A β-strand whose backbone is open to hydrogen bonding, with nonpolar side chains along it and charges of both signs nearby, asks a binder to satisfy several kinds of chemistry in a small space. Here that site belongs to adenosylcobinamide kinase from Fretibacterium, and its partner is an 81-residue minibinder. All structures and outcomes below are computed predictions, with no binding measurements behind them.

Target sequence: MHLIIGGRYSGKRAYALTLFPEGVQVLICDLAREQPEAVTEAGLAINLQEAVRTLLRRDTDATEFFTARLERLRHSVLVGDEVGSGVVPVDPFERLWRDETGFLYQMLAREAERVDRVWAGIPTRLKG

Starting binder: SRKARILALARAVLRRGRRKMLLAFYNSAGELQVVDVEESINSLFAELGASEDDEGAEEVELTEEDWRAFFKKLEEFVERQ

Co-folded model of the target and the binder:
Amino acid sequence: MHLIIGGRYSGKRAYALTLFPEGVQVLICDLAREQPEAVTEAGLAINLQEAVRTLLRRDTDATEFFTARLERLRHSVLVGDEVGSGVVPVDPFERLWRDETGFLYQMLAREAERVDRVWAGIPTRLKG
Amino acid sequence: SRKARILALARAVLRRGRRKMLLAFYNSAGELQVVDVEESINSLFAELGASEDDEGAEEVELTEEDWRAFFKKLEEFVERQ
Repeated sequence: MHLIIGGRYSGKRAYALTLFPEGVQVLICDLAREQPEAVTEAGLAINLQEAVRTLLRRDTDATEFFTARLERLRHSVLVGDEVGSGVVPVDPFERLWRDETGFLYQMLAREAERVDRVWAGIPTRLKG
Repeated sequence: SRKARILALARAVLRRGRRKMLLAFYNSAGELQVVDVEESINSLFAELGASEDDEGAEEVELTEEDWRAFFKKLEEFVERQ
């Protein structure tokens, strides 16, 4: 499993696509558009932080959800936005979402074979 | 026929829940394209004068090879548009 994190508009998706062989089409699960269960149906999943929103709305622990699917995700590339930068939200749901996304990323980074952070189009390897 | 097989695969992709996915590929100019699978399939149906729910449409079981072959054809179709 390969985890890629970075700020919005950092070039994370473009970087993630370079990890696939040239000439191979890539099926992408956009977790801002799809239910989190679809994460195991594509080799590349984007907007991980939005799966956390969806799971929270249905009262489901995001870290447990992904832990249960780790074997099926072993060859996946997972991309998510860094959270927790900027102003702390006053909305209790947004605060919970930031914390739960952070916990999910900690678990995924621990289980991943490779972790990259992308800033301004520049990937930096944090693990692997 | 080739047309009938393409349409059968397109219907199977939509029925098997892959319709909300995106497809990324490099076109012949080397440019990265990212397209909506459902919208691209709907354009394919329109081009071929067909619909998702045509009566008598052949139902097929998707293998991994069928998925790859279909998405390759979809890529070629999108590039011609």

In the starting model, binder Leu22 and Ala24 pair their backbones with target Ile28 and Val26. Just before this first binder strand, Met21 rests against target Leu27 and Cys29, while the binder's third helix meets target Gln25. Every edit is on the binder. Each mutant is built from and compared with the current lead, the best design so far.

## Mutant 1

What does Met21→Glu + Leu22→Val do?

Prediction: Computed binding goes down sharply, and the starting design remains the current lead. No reliable pose emerges. An acid probably suits target Leu27 and Cys29 less well than methionine, but valine may also disturb the contact with target Ile28, and this mutant cannot separate the effects.

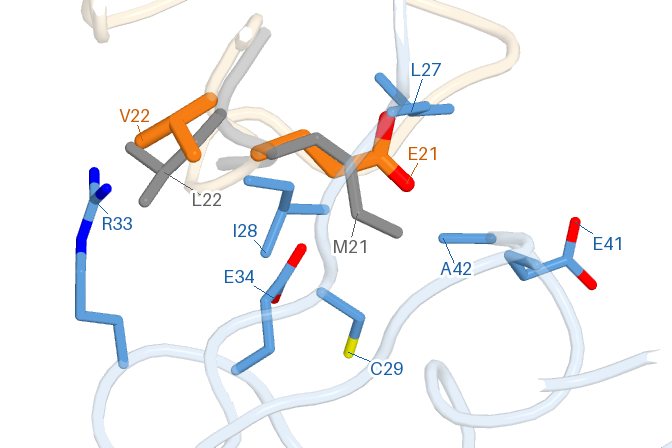
Met21→Glu + Leu22→Val laid onto the earlier pose near target Leu27, Ile28 and Cys29, with old side chains gray, new ones orange and target residues blue. In every panel, a dashed line is a polar contact in that particular model; the text counts only contacts that most of the models share.

## Mutant 2

How does Leu23→Trp fare?

Prediction: The edit is predicted to be deleterious and is dropped. Leucine, in the pairing strand, lies against target Gln25, whereas the tryptophan version cannot be placed with confidence. The large ring may be hard to accommodate where the strands meet.

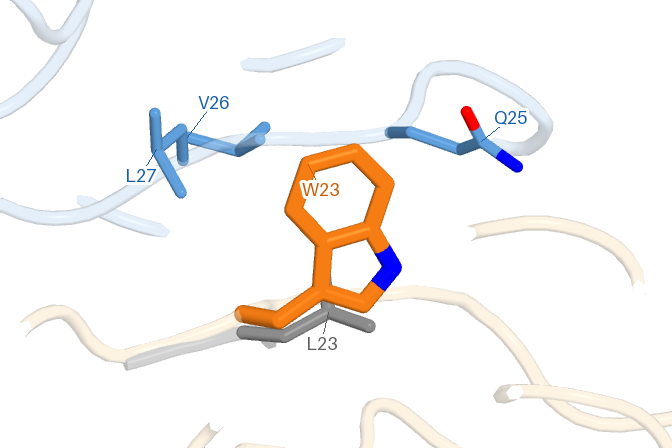
Leu23→Trp beside target Gln25, Val26 and Leu27.

## Mutant 3

What follows from Ala24→Leu + Phe25→Ser?

Prediction: The modelled interface deteriorates greatly, so the current lead stands. Binder Ala24 touches target Leu17 and pairs with target Val26, while binder Phe25 leans on target Gln25. The mutant has no dependable pose. Crowding by leucine, loss of the aromatic ring, or both could be responsible.

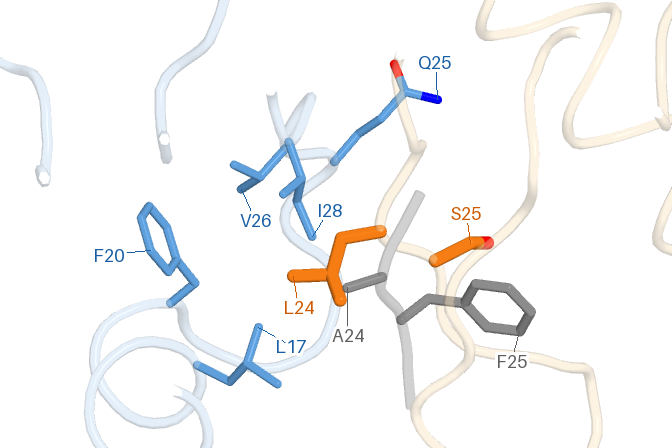
Ala24→Leu + Phe25→Ser near target Leu17, Gln25 and Val26.

## Mutant 4

What is the effect of Leu23→Phe + Val34→Asn?

Prediction: Predicted affinity decreases, and neither edit is kept. An aromatic ring again replaces the leucine beside target Gln25, and placement again becomes uncertain. Binder Val34 has no consistent target contact, but asparagine there could unsettle the second strand, so phenylalanine cannot take sole blame.

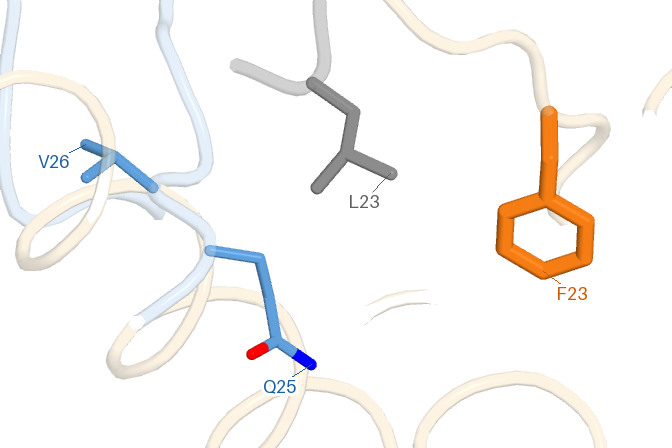
Leu23→Phe superimposed on the earlier pose, with target Gln25 and Val26.

## Mutant 5

What happens with Leu22→Glu?

Prediction: The modelled interface improves, making this the current lead. Glutamate preserves leucine's backbone pairing and packing with target Ile28 and adds a salt bridge to target Arg13. A polar tip reaching a nearby arginine plausibly explains the gain. Elsewhere, binder Met21 reaches target Ile28, binder Phe71 (through a backbone bond) and Glu75 hydrogen-bond to target Gln25, and binder Ala24 loses touch with target Leu17.

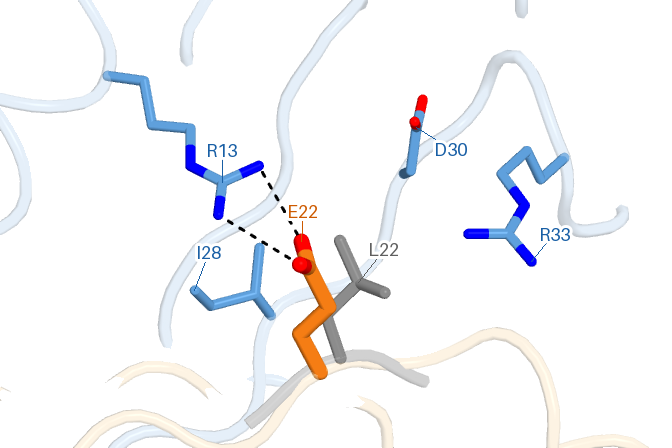
Leu22→Glu with target Arg13, Ile28 and Arg33.

## Mutant 6

How does Met21→Glu behave alone?

Prediction: It is predicted to be strongly deleterious, and methionine stays. Its contacts with target Leu27, Ile28 and Cys29 give way to a complex with no trustworthy pose. This edit alone is enough for a large loss, probably because a carboxylate is costly to bury against nonpolar groups.

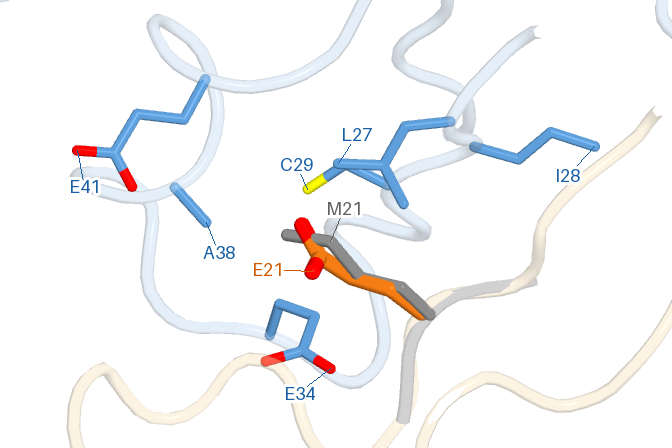
Met21→Glu near target Leu27, Cys29, Glu34 and Glu41.

## Mutant 7

What does Leu23→Lys change?

Prediction: Computed binding goes down steeply, and leucine is retained. In the current lead it only grazes target Gln25, Val26 and Leu27, and the mutant has no settled pose. Such light contacts do not explain so large a loss, though a charge may be poorly tolerated here.

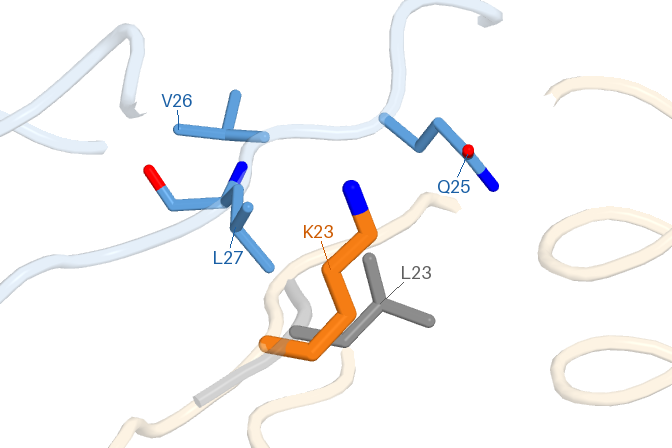
Leu23→Lys overlaid on the earlier pose beside target Gln25, Val26 and Leu27.

## Mutant 8

How does Glu75→Ala compare?

Prediction: Predicted affinity increases, and alanine joins the current lead. Glutamate, on the third helix, hydrogen-bonds to target Gln25, which alanine hardly reaches. The backbone bond between binder Phe71 and that glutamine also disappears. Lost bonds do not account for a gain; perhaps a small, helix-favoring residue simply fits better.

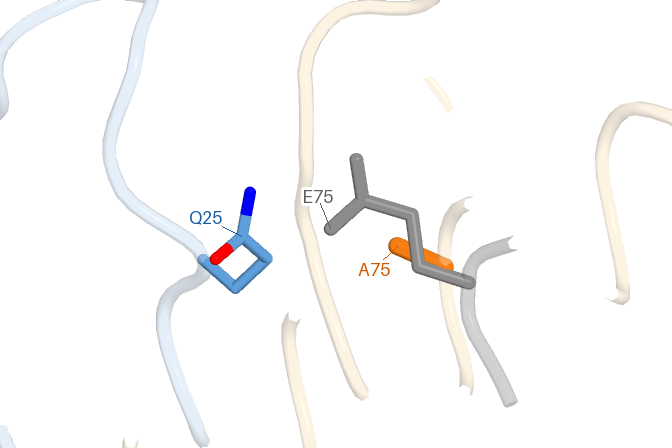
Glu75→Ala beside target Gln25.

## Mutant 9

What comes of Glu22→Tyr?

Prediction: The edit is predicted to be roughly neutral, so glutamate stays. Tyrosine keeps the pairing and packing with target Ile28 but trades the salt bridge to target Arg13 for packing and a hydrogen bond with target Arg33. Binder Lys20 and Asp36 also engage that arginine, and binder Arg18 meets target Leu27. These gains seem to offset the lost bridge.

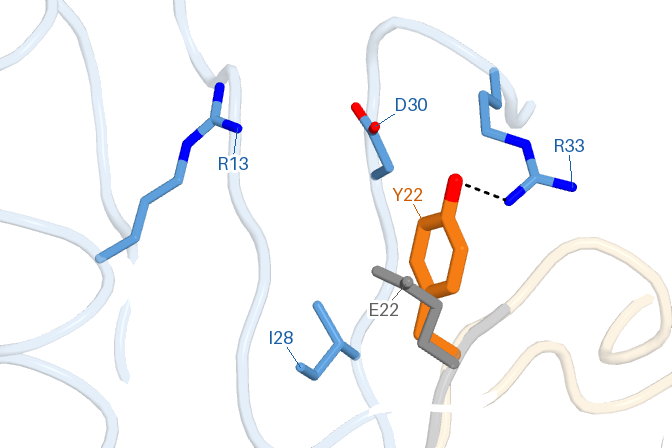
Glu22→Tyr with target Arg13, Ile28 and Arg33.

## Mutant 10

What does Met21→Phe do?

Prediction: Computed binding is about unchanged, and the edit is not adopted. Methionine now contacts target Leu27, Ile28, Cys29 and Glu34. Phenylalanine keeps these and extends to target Ala38, Glu41 and Ala42, while binder Asp36 gains a salt bridge to target Arg33. Either hydrophobic side chain appears adequate, and wider contact brings no clear advantage.

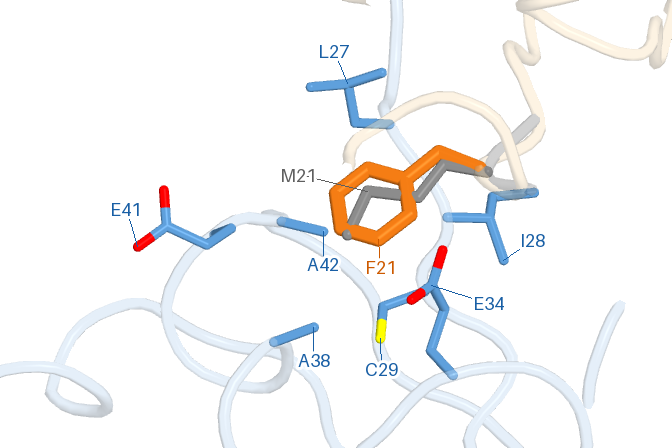
Met21→Phe among target Leu27, Cys29, Ala38 and Ala42.

## Mutant 11

How does Met21→Glu + Lys72→Gln fare?

Prediction: Predicted affinity decreases greatly, and both edits are discarded. Of methionine's contacts, glutamate holds only target Leu27, and its charge sits near the like charge of target Glu41. Binder Gln72 touches target Gln25 just as lysine does. Given mutant 6, glutamate is the likelier cause.

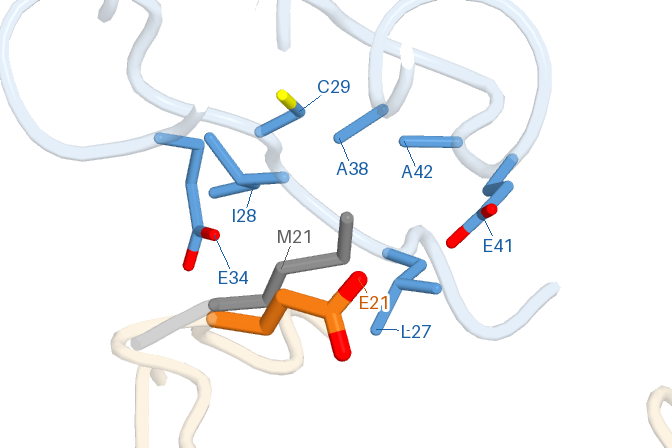
Met21→Glu with target Leu27, Glu34 and Glu41.

## Mutant 12

What follows from Leu32→Tyr + Val37→Lys?

Prediction: The modelled interface deteriorates severely, leaving the current lead in place. Binder Leu32, on the second strand, sits against target Leu17, and binder Val37, on the second helix, brushes target Leu27. Both become larger and more polar, which may spoil the fit or the fold, but no credible pose emerges to say which edit matters.

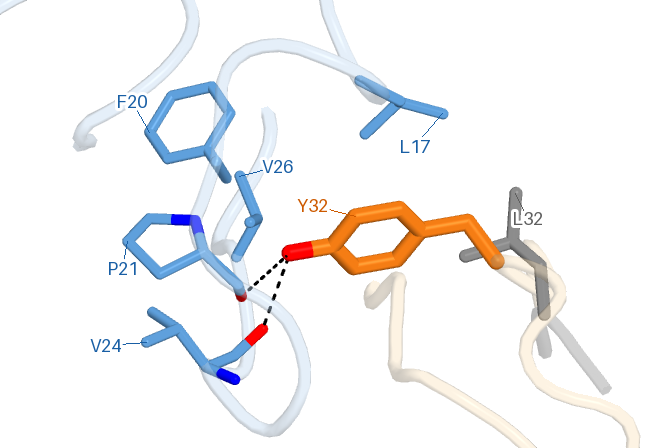
Leu32→Tyr near target Leu17, Phe20 and Val24.

## Mutant 13

What is the effect of Ala75→Ile?

Prediction: Computed binding goes down, so alanine remains. Isoleucine makes fuller contact with target Gln25, and binder Arg18 reaches target Leu27, but binder Phe25 and Lys72 both lose the glutamine. The branched side chain may displace more useful neighbors.

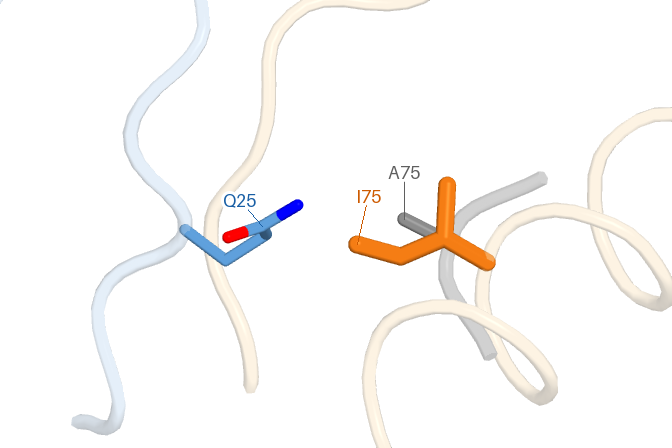
Ala75→Ile beside target Gln25.

## Mutant 14

What happens with Met21→Arg?

Prediction: The edit is predicted to be highly deleterious and is set aside. Arginine forms salt bridges with target Glu34 and Glu41 and still touches target Leu27, but gives up target Ile28 and Cys29. Binder Lys20 also loses its backbone bond with target Glu34. Charge pairing apparently cannot replace nonpolar packing here.

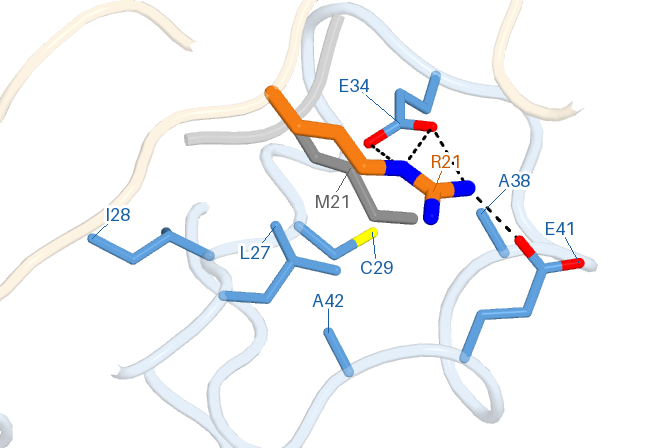
Met21→Arg with target Leu27, Glu34 and Glu41.

## Mutant 15

How does Lys20→Asn + Trp67→Lys compare?

Prediction: Computed binding goes up, and both edits enter the current lead. In the loop, asparagine retains lysine's contacts with target Arg33 and Glu34 and adds hydrogen bonding to that arginine, including its backbone. On the third helix, tryptophan has no lasting target contact, whereas lysine bonds to the backbone of target Glu41. Binder Arg16, Arg18 and Arg19 also gain contacts with target Glu41, Ala38 and Glu34, respectively. The added polar contacts probably help, but neither edit is tested alone.

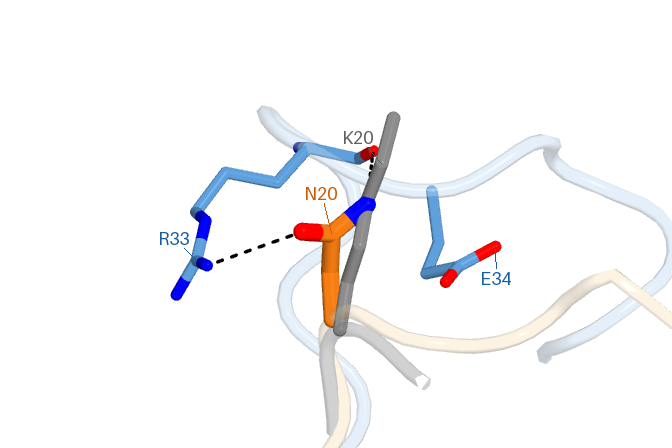
Lys20→Asn beside target Arg33 and Glu34.

## Mutant 16

What does Ala24→Gln + Lys67→Leu change?

Prediction: Predicted affinity decreases sharply, and the current lead holds. The mutant cannot be positioned reliably. Leucine cannot supply lysine's hydrogen bond to target Glu41, and glutamine may crowd the pairing with target Val26. Mutant 3 also enlarges this alanine, but likewise carries another edit.

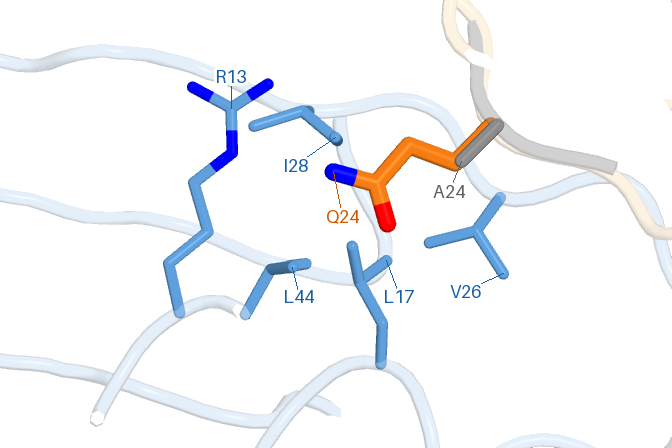
Ala24→Gln laid onto the earlier pose near target Leu17, Val26 and Ile28.

## Mutant 17

What comes of Arg18→Ile + Lys72→Arg?

Prediction: The pair is predicted to be beneficial and is carried forward. Isoleucine stays against target Glu41 without arginine's salt bridge, and binder Arg72 keeps lysine's contact with target Gln25. Binder Met21 and Lys67 gain packing with target Ile28 and Leu27, respectively. Meanwhile, binder Arg19 and Asn20 shed some contacts with target Glu34 and Arg33, and binder Glu64 approaches the like charge of target Glu41. Better packing may outweigh these costs, though credit cannot be divided between the edits.

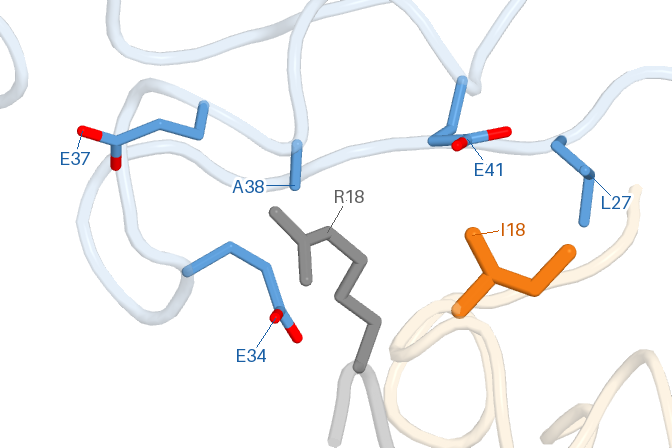
Arg18→Ile near target Leu27, Ala38 and Glu41.

## What this target wants

Mutant 17 is the best design overall, with a confidently modelled interface and predicted binding far above that of the start. It carries Arg18→Ile + Lys20→Asn + Leu22→Glu + Trp67→Lys + Lys72→Arg + Glu75→Ala.

Final binder: SRKARILALARAVLRRGIRNMELAFYNSAGELQVVDVEESINSLFAELGASEDDEGAEEVELTEEDKRAFFRKLAEFVERQ

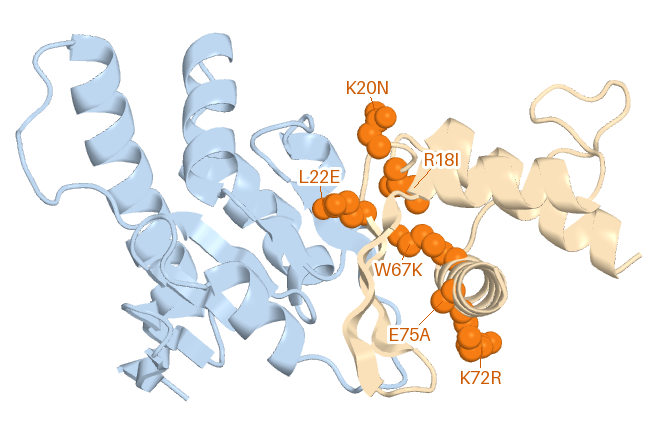
The final complex, with the target pale blue, the binder pale orange and side chains that differ from the start as orange spheres.

The predictions favor a binder strand that pairs through positions 22 and 24 with target Ile28 and Val26, preceded by methionine or phenylalanine at 21 to cover target Leu27, Ile28 and Cys29. At binder position 22 they favor a polar tip that reaches a target arginine, as glutamate and tyrosine do. Leucine is preferred at 23 and alanine at 75, both beside target Gln25.

With less certainty, because the evidence comes from paired edits, they favor keeping binder Ala24 small, binder Phe25 and Leu32 hydrophobic, and binder Lys67 facing target Glu41, along with binder Ile18, Asn20 and Arg72. They disfavor either charge at binder position 21, even when salt bridges form, as well as lysine or large rings at 23 and added bulk at 75.